Side-chain edits in a minibinder against an integrase core domain

A strand-borne phenylalanine, set among aliphatic side chains, marks the binding site on the target, an integrase core domain-containing protein from Bacilli. All structures and outcomes described here are computed predictions, not experimental measurements.

Target sequence: MSVLVSDLTYVKVGNRWNYICFLIDLYNREIVGYSIGEKKDAALVQRAFASVKYPLGQVKVFHTNRGSEFKNVGIDELLSKYKIKRSLSQKGDPYDNAVAEATFKILKKVV

Starting binder, 65 residues: EVEEKFKEALNKMISLIENKSGNREEALETFERAKKIFEEAPDSLEALRMFVEAFVIYKKFVQKQ

Folding the sequences together gives this model.
Amino acid sequence: MSVLVSDLTYVKVGNRWNYICFLIDLYNREIVGYSIGEKKDAALVQRAFASVKYPLGQVKVFHTNRGSEFKNVGIDELLSKYKIKRSLSQKGDPYDNAVAEATFKILKKVV
Amino acid sequence: EVEEKFKEALNKMISLIENKSGNREEALETFERAKKIFEEAPDSLEALRMFVEAFVIYKKFVQKQ
């Protein structure tokens, strides 16, 4: 059973912020999809899913925080289409977001 | 100009993966070079995209150890 974790970070490009969305396989810590854009929204997350080269039908759980970029009708429909269960971060949640945070820490060492 | 620097960094990273001769230190060096490309062009979205792609490849290479 495959679990994807996701989070966003931001990077300044000139005078504008851009957001990066990673989709990470919890088991092997591999980044399986990503997207970049100027808006922190559902479309950013949807583009990350569109970039995944692995069959989405193998994904059982999508784990994120409660941000509106993840909790919305567009993402609900995507998850329903592939029969993916939503998991949301809470204190003590076994799917905590440490993997995504560690990944972003390595990336963000560039200022 | 940025695309040429990215092509060189990406081709080196791909070659390391394909040749099975790369190691963690070589993958990190290639990623650091891609990072410098973005640092030299911090207003370029294309440079950011190239940097992020290089990072994704580096992560995959490190996970294969």

The binder lays its third helix across this phenylalanine, target F22, reaching from target V11 to the charged loop at R29 and E30. Each candidate is compared with its parent, the best design so far, and its edits carry forward only if it becomes the parent. Edited residues always belong to the binder, and the residues they contact to the target.

Candidate 1 combines K59N, K60R and K64R. K59 hydrogen-bonds to the R29 backbone, K60 pairs with E30, and K64 has no steady partner. Bearing these edits, the binder is predicted to bind more strongly and becomes the parent. N59 and R60 add hydrogen bonds to the I31 backbone, while R64 reaches E30 and Y54. Together they probably anchor this end of the helix.

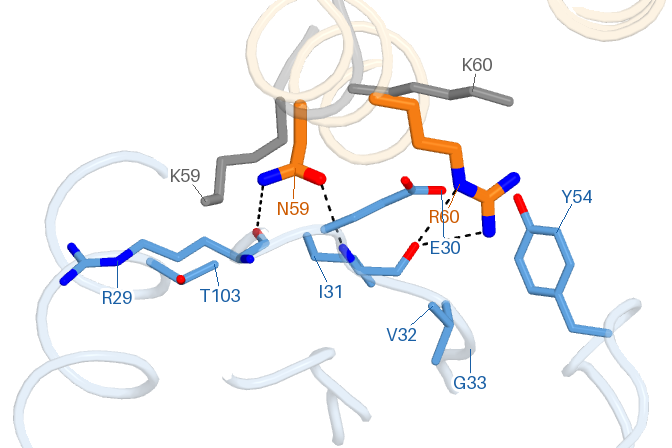
K59N and K60R near target R29, E30 and I31, with old side chains gray, new ones orange and target residues blue. Dashes in these pictures mark polar contacts in a single prediction; a bond that most other predictions lack is treated as absent in the text.

Candidate 2 carries F38L, F55H and R64K. F38 touches V11 and V111, F55 lies against F22, I31, T103, I106 and L107, and R64 engages E30 and Y54. The computed verdict is reduced binding. H55 loses I31 and L107, L38 moves to V110, and K64 only grazes E30, so both nonpolar and polar losses may contribute.

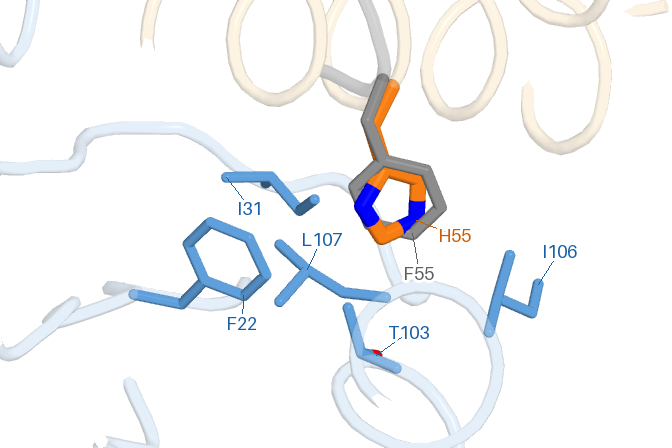
F55H among target F22, I31, T103, I106 and L107.

Candidate 3 introduces R49H and V52P. R49 rests on I36, and V52 on I20, F22, Y34 and I36. Compared with the parent, it shows a loss of predicted affinity. The binder shifts, H49 makes only glancing contact, and P52 loses I20 and F22. Proline plausibly distorts the helix.

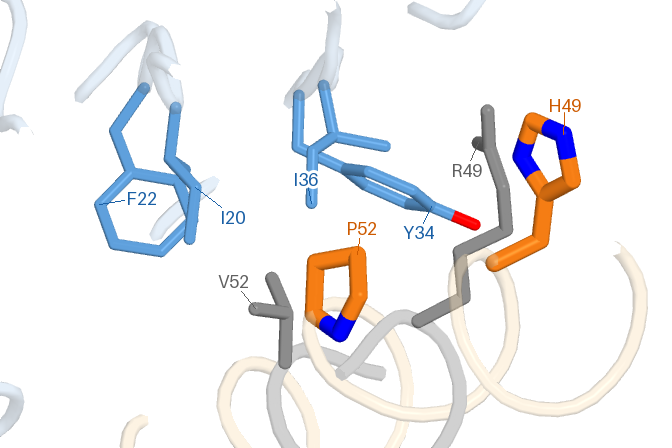
V52P and R49H beside target I20, F22, Y34 and I36.

Candidate 4 pairs K35L with F55L. K35 touches V110 and bonds to its backbone, while F55 covers the patch around F22. The prediction flags an affinity loss. L35 gives up the hydrogen bond and L55 misses I31 and T103, suggesting that leucine underfills the patch.

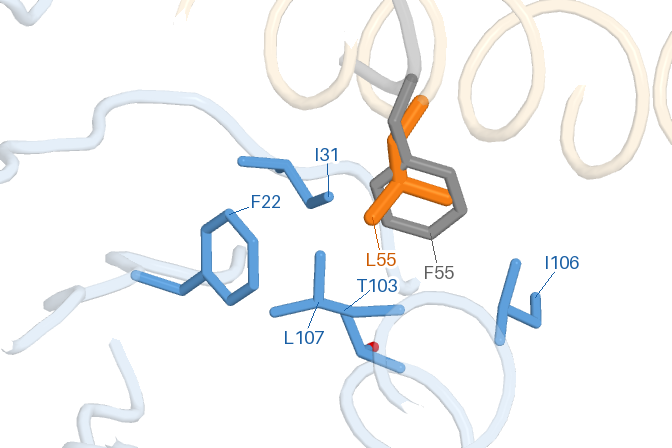
F55L among target F22, I31, T103, I106 and L107.

Candidate 5 carries V52G and V56G, replacing valines that together cover I20, F22, I31, Y34 and I36. The edits seem to diminish predicted affinity sharply, and no reliable binding mode emerges. Glycine probably costs both nonpolar packing and helix stability.

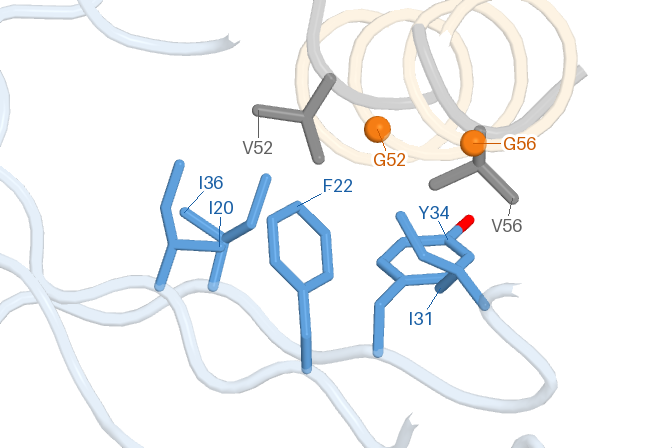
V52G and V56G with target I20, F22, I31, Y34 and I36.

Candidate 6 introduces E53K and Q63R. E53 grazes Y34, and Q63 lies against R29 and E30. With these edits, the binder is expected to bind more strongly and becomes the parent. R63 adds a hydrogen bond to the R29 backbone, although binder R64 loses its salt bridge, and the new lysine still only grazes Y34. The added bond or the more positive charge may help.

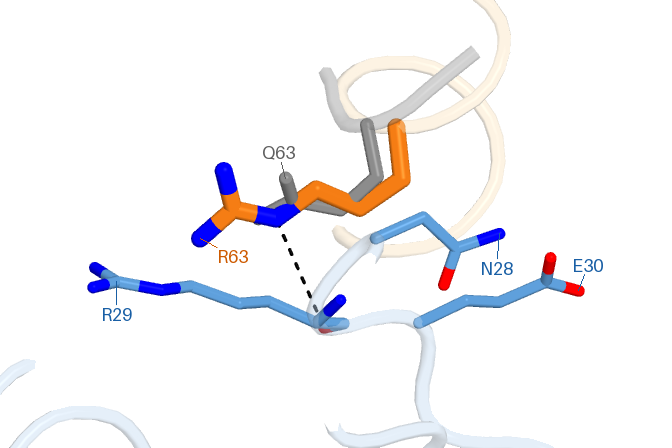
Q63R beside target N28, R29 and E30.

Candidate 7 combines E29R, away from the interface, with D43G, in a loop that brushes V13 and G14. The modelled verdict is reduced binding. Neither residue gains a contact, and binder P42 loses its backbone bond to G14, while binder E18 loses a salt bridge to target K53. Binder R64 regains polar contacts, however, leaving the cause unclear.

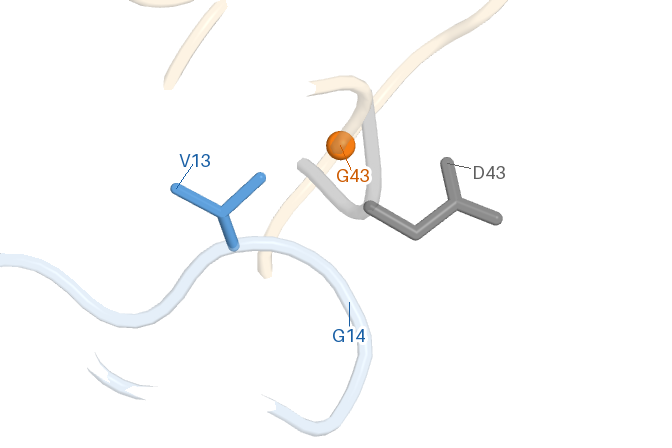
D43G beside target V13 and G14.

Candidate 8 carries R49M, Y58F and V62L. Only R49 has a steady partner, I36. Relative to the parent, predicted affinity falls steeply. M49 still touches I36, and one salt bridge is lost elsewhere as another forms. The contacts do not explain so large a drop.

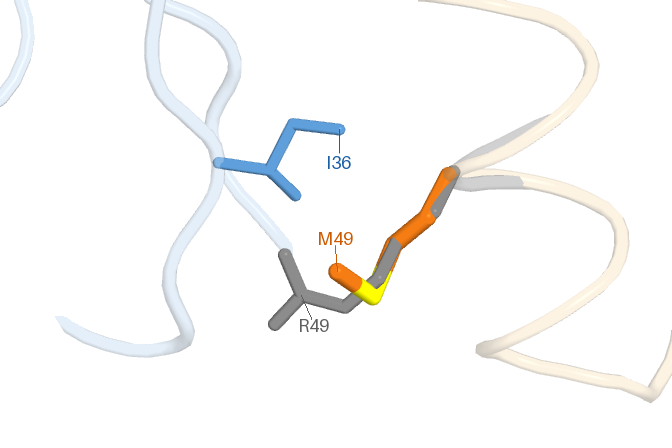
R49M beside target I36.

Candidate 9 introduces L45Y, V52F and N59W. L45 skims V13 and N18, V52 sits against the strands, and N59 bonds to the R29 and I31 backbones. The calculation flags a large affinity loss, with no dependable placement of the binder. Three bulkier side chains may crowd the interface, and tryptophan is unlikely to reproduce the asparagine's bonds.

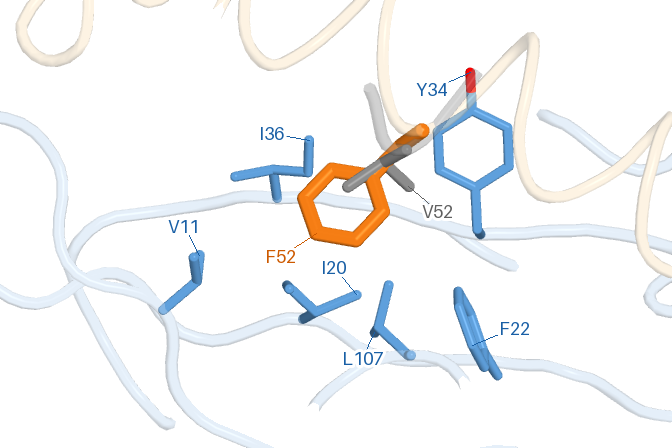
V52F among target I20, F22, Y34 and I36.

Candidate 10 pairs F38Y with R49M. F38 touches V11 and V13, and R49 touches I36. The pair seems to diminish computed affinity. Y38 now meets V111 and the K12 backbone, while M49 keeps I36. R49M also appears in candidate 8, which casts suspicion on it without isolating it.

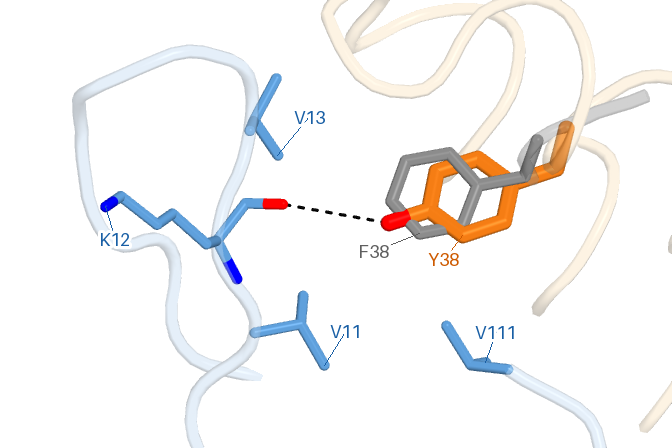
F38Y near target V11, K12, V13 and V111.

Candidate 11 carries E18D, P42S and R63E. E18 pairs with target K53, P42 bonds to G14, and R63 engages R29 and E30. Bearing these edits, the binder is predicted to bind less strongly. S42 keeps its backbone bond, but D18 loses the salt bridge, and E63 and binder R60 lose hydrogen bonds. Target E30 may repel the new glutamate.

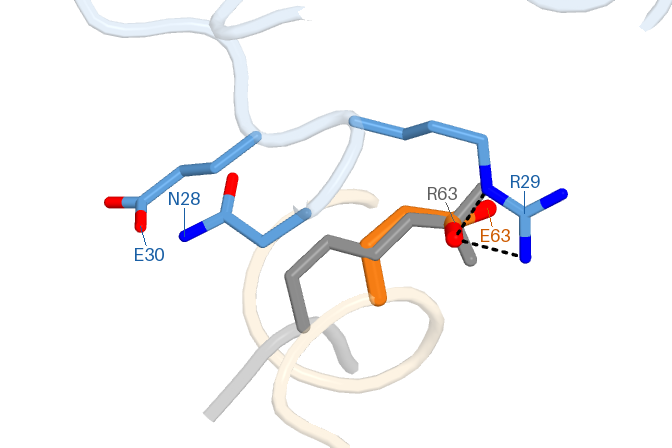
R63E beside target N28, R29 and E30.

Candidate 12 combines L48A, V52F and F55Y. L48 touches V11 and V13, while V52 and F55 flank F22. The predicted verdict is greatly reduced binding, and the complex cannot be modelled with confidence. As in candidate 9, phenylalanine may be too large for position 52, though lost leucine packing or a buried hydroxyl could also matter.

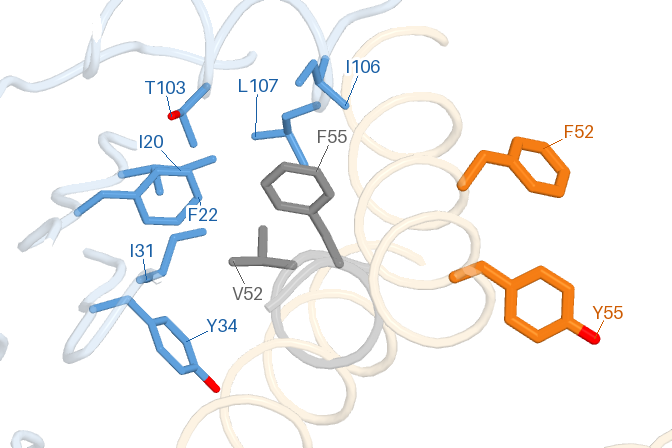
F55Y and V52F, laid onto the parent's pose, near target F22, Y34 and L107.

Candidate 13 introduces S44G, F51D and R60K. S44 brushes V13, F51 rests on L107, and R60 bonds to the I31 and V32 backbones. Against the parent, it shows a large loss of expected affinity and has no well-defined placement. A charge facing nonpolar L107 is a likely contributor.

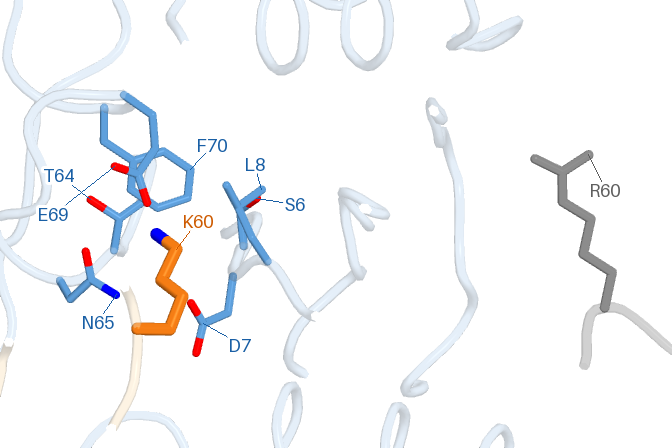
R60K, laid onto the parent's pose, with target residues including D7, N65 and E69.

Candidate 14 carries R24V, E46R and A54I, all at positions without steady target contact. The prediction flags an affinity gain, and this becomes the parent. The new residues also lack partners, but binder K35 gains V110, and binder F38 moves from V11 to V110 and V111. An indirect effect on helix packing is possible, though the contacts do not establish it.

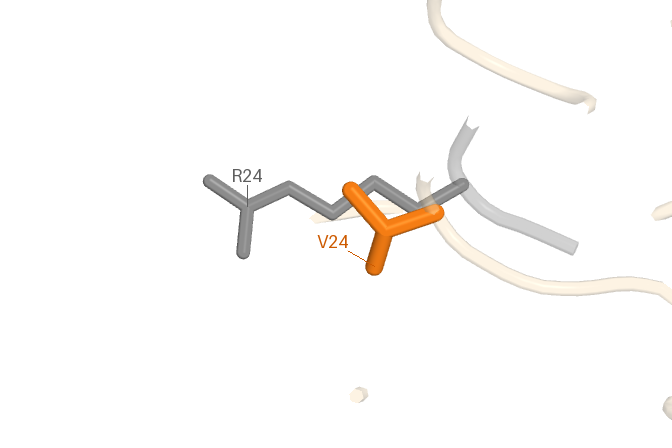
R24V, with the old binder laid onto the new pose and no target residue close enough to draw.

Candidate 15 combines D43V, L48I and K53M. D43 touches V13 and bonds to the G14 backbone, L48 meets V11 and I36, and binder K53 grazes Y34. The edits seem to diminish modelled affinity greatly. V43 loses the bond and I48 loses I36. Isoleucine's branching may fit poorly here, but its share is unresolved.

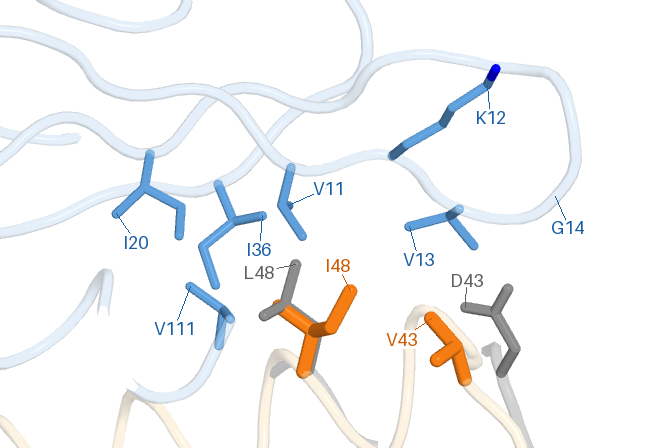
L48I and D43V near target V11, V13, G14 and I36.

Candidate 16 pairs F38Y with D43G. F38 lies against V110 and V111, and D43 engages V13 and G14. So edited, the binder is predicted to bind more strongly and becomes the parent. Y38 keeps only V111 and G43 makes faint contact, which does not explain the gain. Both edits appear in earlier unsuccessful candidates, so their companions or the changed parent probably matter.

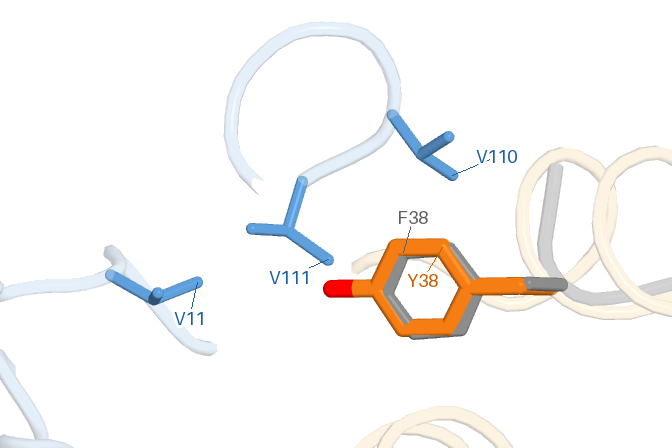
F38Y near target V11, V110 and V111.

Candidate 17 introduces A9L, I14K and R63Q. A9 and I14 lie outside the interface, while R63 touches E30 and the like-charged R29. The computed verdict is reduced binding, even though Q63 keeps both contacts and hydrogen-bonds to R29. Losing a positive charge near E30, or disturbing the binder's first helix, may outweigh that bond.

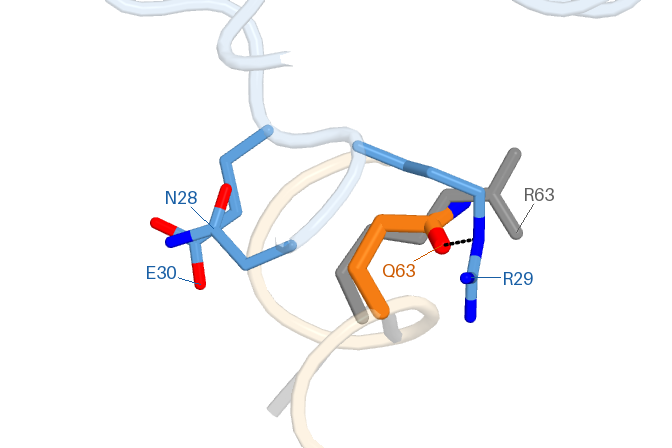
R63Q beside target N28, R29 and E30.

Candidate 18 carries I17V, E39K and P42S, none replacing a residue with a steady partner in this parent. The edits seem to lower predicted affinity. K39 reaches V110 while binder R60 loses its packing against E30, an exchange that offers no clear explanation.

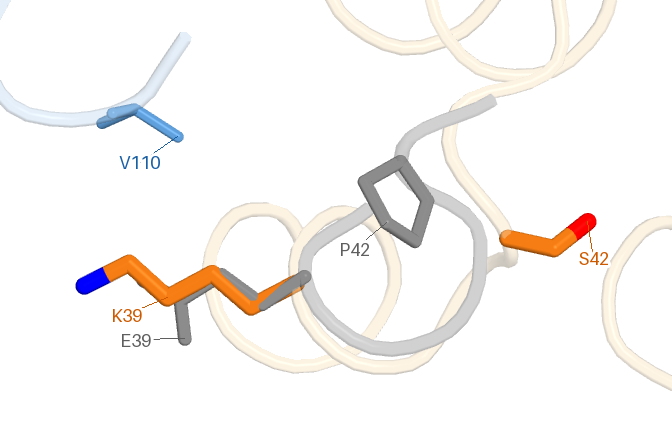
E39K and P42S with target V110.

The best design overall is candidate 16, which is predicted to bind far better than the starting binder. It carries R24V, F38Y, D43G, E46R, E53K, A54I, K59N, K60R, Q63R and K64R.

Final sequence: EVEEKFKEALNKMISLIENKSGNVEEALETFERAKKIYEEAPGSLRALRMFVKIFVIYNRFVRRQ

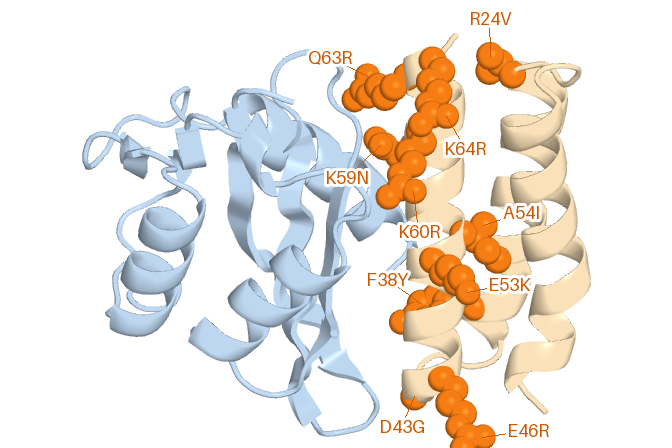
The final complex, with the target pale blue, the binder pale orange and side chains that differ from the start as orange spheres.

The predictions favor an intact third helix with a closely fitted nonpolar face. Binder F55 supplies a large ring for the patch around target F22, and binder F51 covers L107, V110 and V111. Leucine at binder position 48 and compact valines at 52 and 56 suit target V11, I31, Y34 and I36, with binder R49 alongside. From the second helix, F31, K35 and Y38 cover target V110 and V111. Beside the target's R29 to I31 loop, the favored set is asparagine at 59 and arginines at 60, 63 and 64, offering hydrogen bonds to the backbone and positive charge around E30.

The predictions disfavor combinations that put glycine, proline or phenylalanine at binder position 52, glycine at 56, methionine at 49 or an acid at 51 or 63, or that replace L48 or F55. Because every candidate carries several edits, each of these single-position preferences remains an inference.